# Substitutions in a nanobody against a Clostridium DUF4879 protein

The target is a DUF4879 domain-containing protein from Clostridium.

Target sequence: MKNLAKVFSALALALGMFFITPTTQAQAVITAPALSYFEIGGMSEQPDEGYQMFQDNKVETDGTIYVKVQQMGYGNTSIKVNGASRNFQETNREAITEISPKQGRIVVGWNITYKIDNLPKGINNIEFMCIGTSSSRVMRDTAIILKL

Starting nanobody, numbered sequentially along the chain: QVQLVESGGGLVQTGGSLRLSCAASGRTFSTYAFGWFRQAPGKEREFVSSIGRYDGFTFYANSVKGRFTISRDNAKNTVYLQMNSLKAEDTAVYYCAAAERGGGLPFSPSRYQYWGQGTQVTVSS

Structure prediction before any mutation:
């Protein structure tokens, strides 16, 4: 994903009609990649096995789960369980990078693991909401987990 | 909007290997997530593995973790499942599936809108 915007060097009008302007040294325009993708990929009762999946969406432990998401672009995440805000902990973040001609290797997204503790017995509708830091874009994804 | 064709199934002895391929038609291959599912006779279809749209987003059923590897080649519009150390219980019809975007967990068949016809894998002792 490339930086999106060229944002201001000082631009001057050339004589006559308009800015022919100065080729001021262009400042490197650094635009944080906009939030463009957010998806729940998997869940586990164990952090070191974050690629393993629950059979039948059921959890038998103390209600602690680990959820892996993929996020492209910059954003801030919040979590609700059955409509109520829930505390969570980010336990891992693996960068996804691209080569930018002006900036070299830049981070464009992440694979992120979140820990959610103390899920109550019964059906849990878990909603992730991610709000872009450089835009007002909001992205959501959900999963349903039965705590036994 | 995408058609999926699996290949590479066949008969193999216990401990052997096979590589399944899923060829996807269409220009939007890179926007899909993919999954492999399998169904043995008399059993329900079960999740095997999935691969997300972007790097590093792979998931495996516990029964195949460490033995199977999913990968994708966006230039060839193809998803692969490398199956090593095959066991009799891996005998099944294997299905490739594709999902356009978001929603649901990769182990749920309802996440996937497009399905291949399947390829038979038979593991004999």
């Amino acid at each position: 994903m490339k930086n999106l915007a060229k944002v201001f060097s000082a631009l001057a009008l050339a004589l006559g009609m308009f800015f022919i302007t100065p080729t001021t040294q262009a400042q490197a325009v650094i635009t944080a990649p906009a939030l463009s993708y957010f998806e729940i990929g998997g869940m586990s009762e164990q952090p070191d096995e974050g690629y393993q999946m629950f059979q039948d969406n059921k959890v038998e432990t103390d209600g602690t789960i680990y959820v892996k998401v993929q996020q492209m672009g910059y954003g801030n995440t919040s979590i609700k369980v059955n409509g109520a805000s829930r505390n969570f902990q980010e336990t891992n973040r693996e960068a996804i990078t691209e080569i930018s001609p002006k900036q070299g290797r830049i981070v464009v997204g992440w694979n992120i693991t979140y820990k959610i503790d103390n899920l109550p017995k019964g059906i849990n509708n878990i909603e992730f909401m991610c709000i872009g830091t450089s835009s007002s874009r909001v992205m959501r994804d959900t999963a349903i987990i039965l705590k036994l | 909007q995408v058609q999926l064709v699996e290949s590479g199934g066949g008969l193999v002895q216990t401990g052997g290997s096979l590589r399944l391929s899923c060829a996807a038609s269409g220009r939007t291959f890179s926007t899909y997530a993919f999954g492999w599912f399998r169904q043995a006779p008399g059993k329900e279809r079960e999740f095997v593995s999935s691969i997300g749209r972007y790097d590093g987003f792979t998931f495996y059923a516990n029964s195949v973790k460490g033995r199977f590897t999913i990968s994708r080649d966006n230039a060839k519009n193809t998803v692969y499942l490398q199956m090593n150390s095959l066991k009799a219980e891996d005998t099944a019809v294997y299905y490739c599936a594709a999902a356009e975007r978001g929603g649901g967990l990769p182990f749920s068949p309802s996440r996937y809108q497009y399905w291949g016809q399947g390829t038979q894998v038979t593991v004999s002792s």

All structures and binding effects here are computed predictions that experiments would have to confirm.

## Round 1: F59→I

Q: Evaluate F59→I against the starting design, our first template: better binder, worse binder, or equivalent?

A: A far worse binder, by prediction. In the binder's CDR2, F59 rests against target G41, G42, Y51 and K68, whereas the isoleucine variant has no reliable binding pose. Glycines leave a strand's backbone exposed, and a flat ring probably covers that surface better than a shorter, branched side chain. We keep F59.

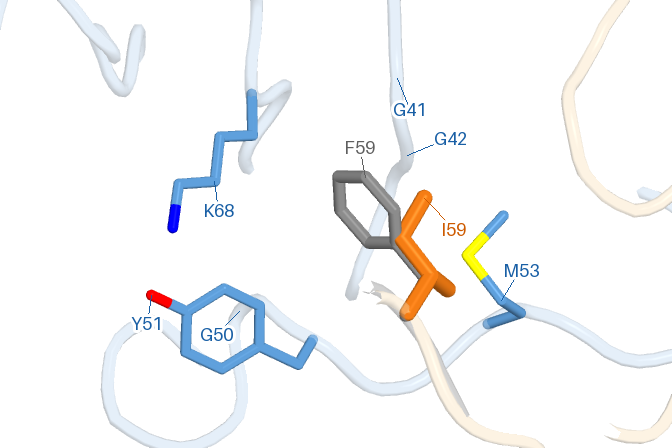
F59→I laid onto the template's pose near target G41, G42, Y51 and K68, with the old side chain gray, the new one orange and target residues blue. In every panel, a dashed line is a polar contact in that particular model; a bond that most other predictions lack is treated as absent in the text.

## Round 2: L105→W

Q: Does L105→W cost us anything in binding to the target?

A: Yes, much of the predicted binding is lost. L105 in CDR3 makes nonpolar contact with target M43 and A143, and with tryptophan there the nanobody cannot be placed with confidence. The much larger indole may not fit where leucine does. L105 stays.

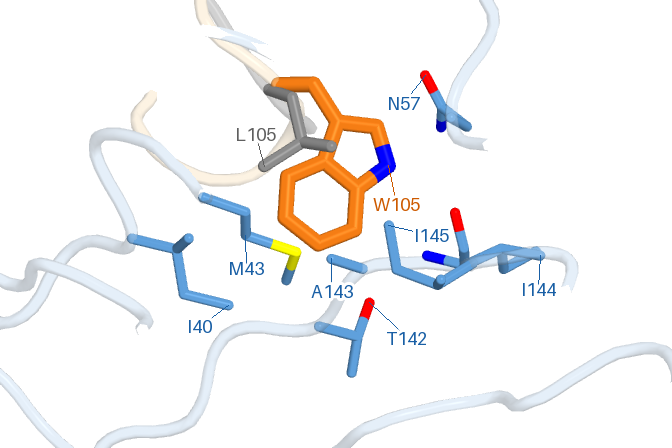
L105→W laid onto the template's pose, beside target M43, N57 and A143.

## Round 3: A99→K

Q: How should A99→K be ranked against the template?

A: Above it in predicted binding. A99 in CDR3 has no lasting contact with the target, while lysine reaches target E39 and forms a salt bridge. A long, positive side chain suits this acidic spot, and the new pairing likely explains the gain. K99 joins the template.

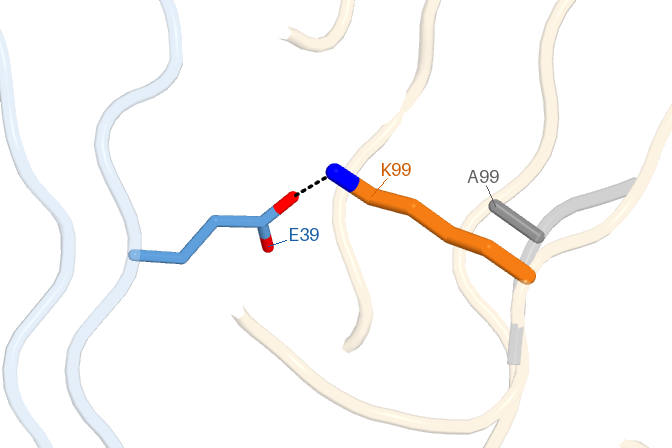
A99→K with target E39.

## Round 4: F57→W + F107→L

Q: Is F57→W + F107→L an upgrade or a downgrade?

A: A steep predicted downgrade. Binder F57 in CDR2 lies across target I40, G41, K68, V69 and Q70, while binder F107 in CDR3 meets target G41, G42, M53 and F54. With one ring enlarged and the other removed, no convincing complex emerges. We cannot tell which substitution is responsible, and neither is kept.

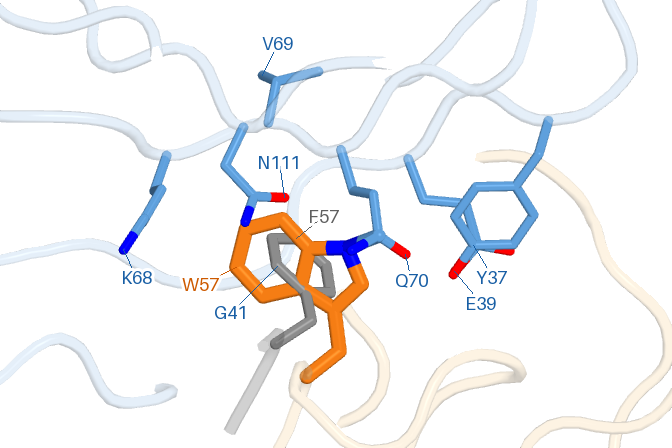
F57→W among target G41, K68, V69 and Q70.

## Round 5: G103→K

Q: If we swap in G103→K, does the binder hold onto the target any differently?

A: Yes, its modelled hold is far weaker. G103 in CDR3 only grazes target D141, and lysine finds no steady partner despite that nearby acid. Elsewhere, binder R101 takes over from binder R53 against target Y37, binder L105 replaces F57 against target I40, and binder N62 stops leaning on target Q52. This reshuffling suggests that glycine permits a loop shape that lysine disturbs. We keep G103.

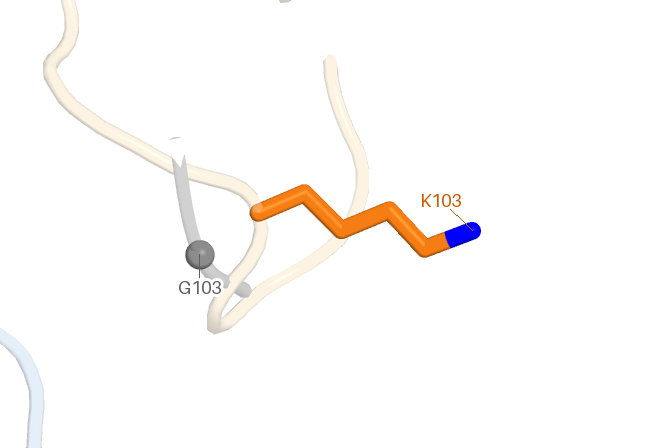
G103→K with the template laid onto the new pose, and no target residue near enough to draw.

## Round 6: F57→I

Q: Does F57→I make a better binder, a worse one, or an equivalent?

A: A much worse one, as computed. Binder F57 spans target I40 and G41 on one stretch of strand and K68, V69 and Q70 on another, but isoleucine yields no dependable pose. Hydrophobicity alone seems insufficient here, and the ring's breadth probably matters. F57 remains.

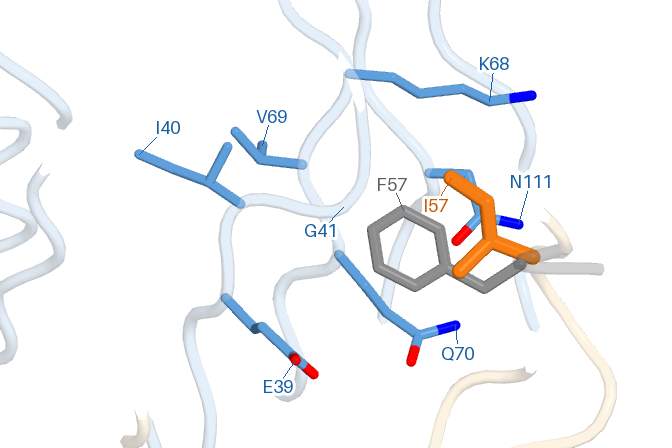
F57→I laid onto the template's pose, over target I40, G41, K68, V69 and Q70.

## Round 7: G56→T

Q: Do we pay anything in binding for G56→T?

A: Yes, the predicted cost is heavy. G56 in CDR2 hydrogen-bonds through its backbone to target N111, and the threonine variant's placement is uncertain. Threonine has the same backbone atoms, but its branched side chain may crowd the site or resist a conformation that glycine adopts easily. The template is unchanged.

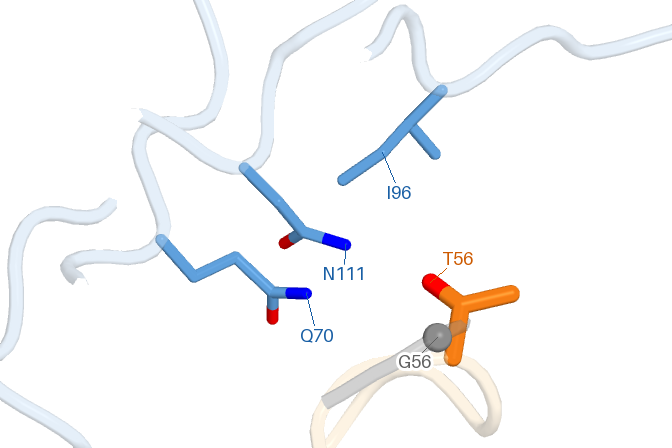
G56→T near target Q70, I96 and N111.

## Round 8: G56→L + F107→I

Q: Where does G56→L + F107→I rank against the template?

A: Far below it in expected binding. The template has binder G56 bonded to target N111 and binder F107 against target G41, G42, M53 and F54. The variant gives no trustworthy pose to compare. Given round 7, losing the glycine could be enough, although this pair does not separate the two effects. Both are dropped.

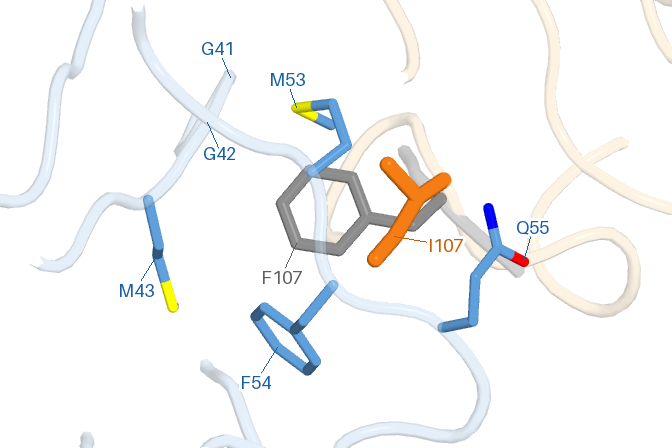
F107→I laid onto the template's pose, beside target G41, G42, M53 and F54.

## Round 9: G56→P + F59→Y

Q: Upgrade or downgrade: what do we make of G56→P + F59→Y?

A: A large downgrade in the prediction. Binder G56 bonds to target N111, and binder F59 covers target G41, G42, M53 and K68, but the variant has no well-defined fit. Proline removes the backbone NH and restricts the loop, while tyrosine adds a hydroxyl that needs room and a partner. Either could do the damage, and we adopt neither.

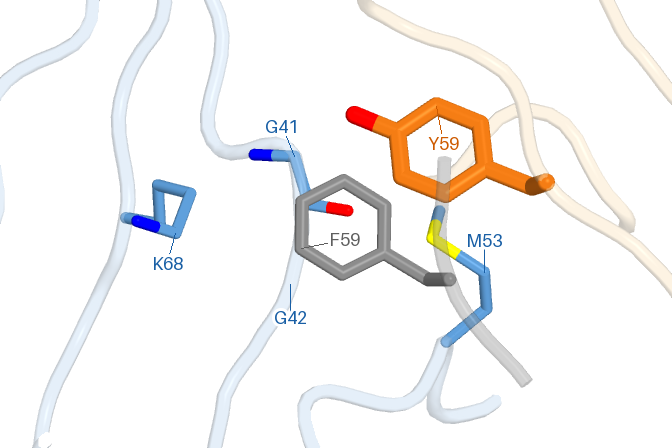
F59→Y with target G41, G42, M53 and K68.

## Round 10: G56→S

Q: With G56→S in place, does the binder's grip change?

A: Yes, the computed grip is much poorer. The template's backbone bond to target N111 gives way to a complex too uncertain to read. Since even a small side chain fares badly, as threonine does, the likely requirement is glycine itself, for its backbone freedom or its minimal size. G56 stays.

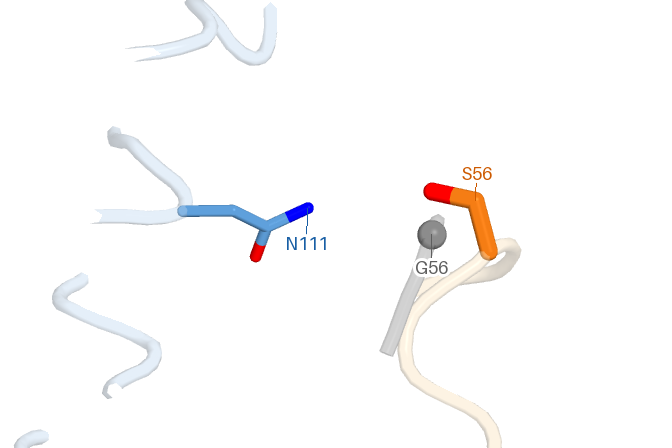
G56→S beside target N111.

## Round 11: F107→S + S108→E

Q: Evaluate F107→S + S108→E: better, worse, or equivalent?

A: A better binder, by prediction. In CDR3, the ring that lies against target G41, G42, M53 and F54 becomes a serine that only brushes target M53, F54 and Q55. Binder position 108 goes from no steady contact to a light touch on target N57, and binder P106 gains contact with target M53.

These contacts do not readily explain the gain, and neither substitution can claim it alone. We do learn that the ring at 107 is dispensable in this pairing. Both substitutions enter the template.

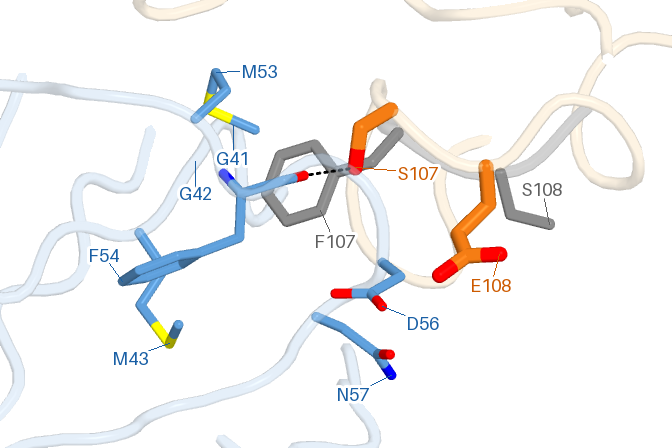
F107→S + S108→E near target G41, G42, M53, F54 and N57.

## Round 12: D55→A

Q: Does D55→A cost us any binding?

A: No real cost; predicted binding holds about level. D55 in CDR2 hydrogen-bonds through its backbone to target Q70 and N111, and alanine makes the same bonds. The carboxylate therefore seems to add little. With no clear gain, the template retains D55.

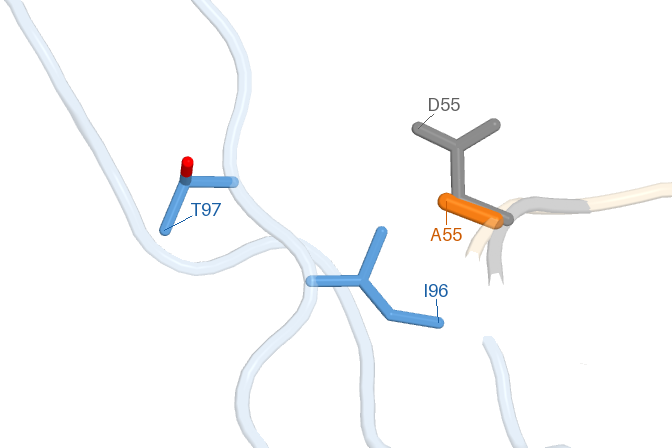
D55→A beside target I96 and T97.

## Round 13: Y54→W + G102→R

Q: How should we rank Y54→W + G102→R against the template?

A: Far below it in modelled binding. Binder Y54 in CDR2 nestles against target Y37, Q70 and M72, with a backbone hydrogen bond to Q70, while G102 in CDR3 skims target E39 and D141. Arginine might seem suited to those acids, yet the variant has no credible pose. Added bulk at either site could be the cause. Neither is carried forward.

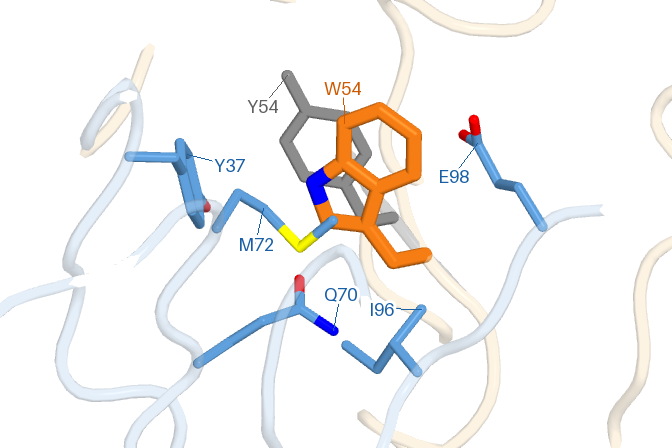
Y54→W among target Y37, Q70 and M72.

## Round 14: G103→I + P106→R

Q: For binding to the target, is G103→I + P106→R an upgrade or a downgrade?

A: A severe downgrade, as computed. In this template's CDR3, G103 makes a backbone hydrogen bond to target D141, and P106 sits against target G41, G42 and M53. With two large side chains added, the binder cannot be positioned reliably. Losing G103 is a plausible cause after round 5, but the arginine may contribute too. The template stands.

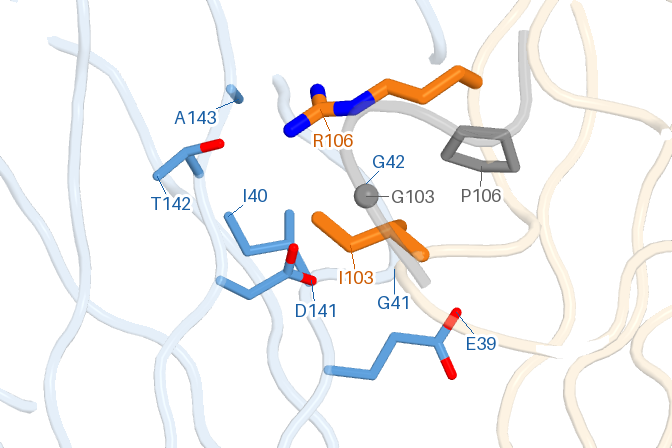
G103→I + P106→R laid onto the template's pose, near target E39, G41, G42 and D141.

## Round 15: P106→A

Q: If we swap in P106→A, does the binder hold on any differently?

A: Yes, it is predicted to hold on better. Proline presses against target G41, G42 and M53, whereas alanine forms a backbone-to-backbone hydrogen bond with target G41. Binder G104 also gains a backbone hydrogen bond to target D141. Proline has no amide hydrogen to donate, so restoring one probably lets CDR3 pair with the target's strand. A106 goes into the template.

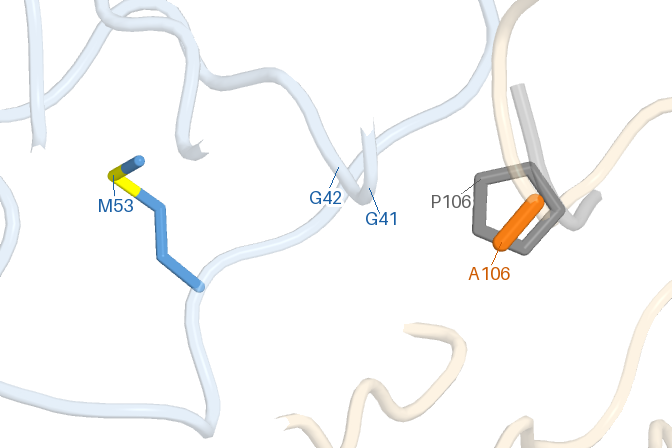
P106→A with target G41, G42 and M53.

## Round 16: D55→G

Q: Is the D55→G variant a better binder, a worse one, or equivalent?

A: Far worse, by prediction. The backbone bonds from binder position 55 to target Q70 and N111 disappear, the pose shifts, and glycine makes only glancing contact with target E60. Binder L105 also parts from target G42 and N57. Because alanine is tolerated here, the lost charge is an unlikely cause. More plausibly, glycine loosens the turn that presents those backbone groups. We keep D55.

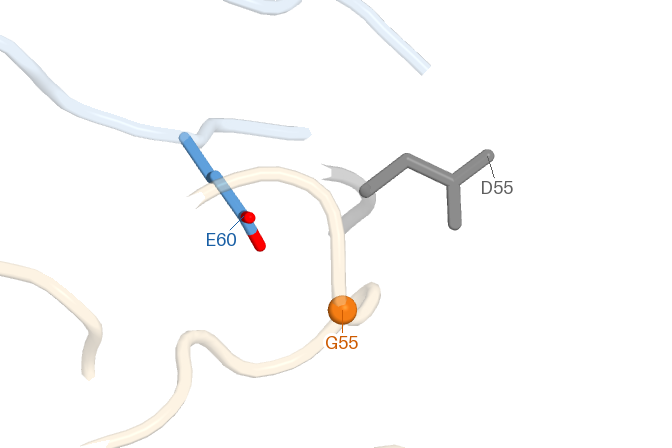
D55→G with the template laid onto the new pose, near target E60.

## The resulting design

The best design carries A99→K + P106→A + F107→S + S108→E, all in CDR3. It is predicted to bind far better than the starting nanobody, and its interface is modelled with confidence.

Final sequence: QVQLVESGGGLVQTGGSLRLSCAASGRTFSTYAFGWFRQAPGKEREFVSSIGRYDGFTFYANSVKGRFTISRDNAKNTVYLQMNSLKAEDTAVYYCAAKERGGGLASEPSRYQYWGQGTQVTVSS

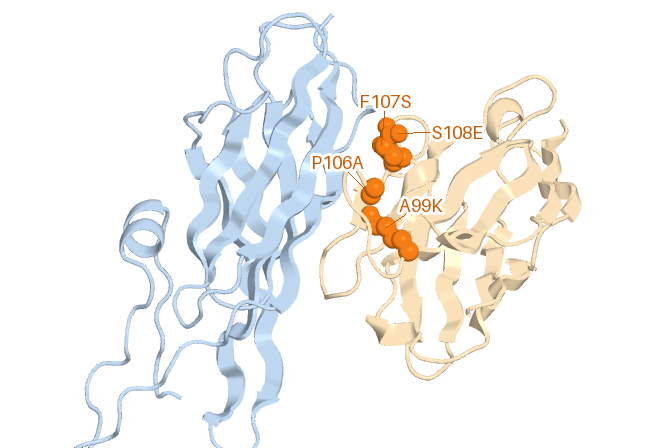
The whole final complex, with the target pale blue, the binder pale orange and the side chains of A99→K + P106→A + F107→S + S108→E as orange spheres.

## What this target wants from a binder

In CDR2, the predictions favor aromatic rings laid over the target's strands. Binder F57 and F59 cover the surface around target G41 and K68, and isoleucine replaces neither. Binder Y54 meets target Y37, Q70 and M72, though it is never varied alone. Between these rings, the backbone bonds to target Q70 and N111 appear to need aspartate or alanine at binder position 55 and glycine at 56.

In CDR3, they favor lysine at 99 opposite target E39, leucine at 105 against target M43 and A143, and alanine at 106, whose backbone can pair with target G41. Serine at 107 and glutamate at 108 are supported only as a pair.

The predictions argue against a side chain at binder position 56, glycine at 55, lysine at 103 and tryptophan at 105. Larger aromatics at 54, 57 and 59 also fare badly, but only alongside other substitutions, so that warning is less certain.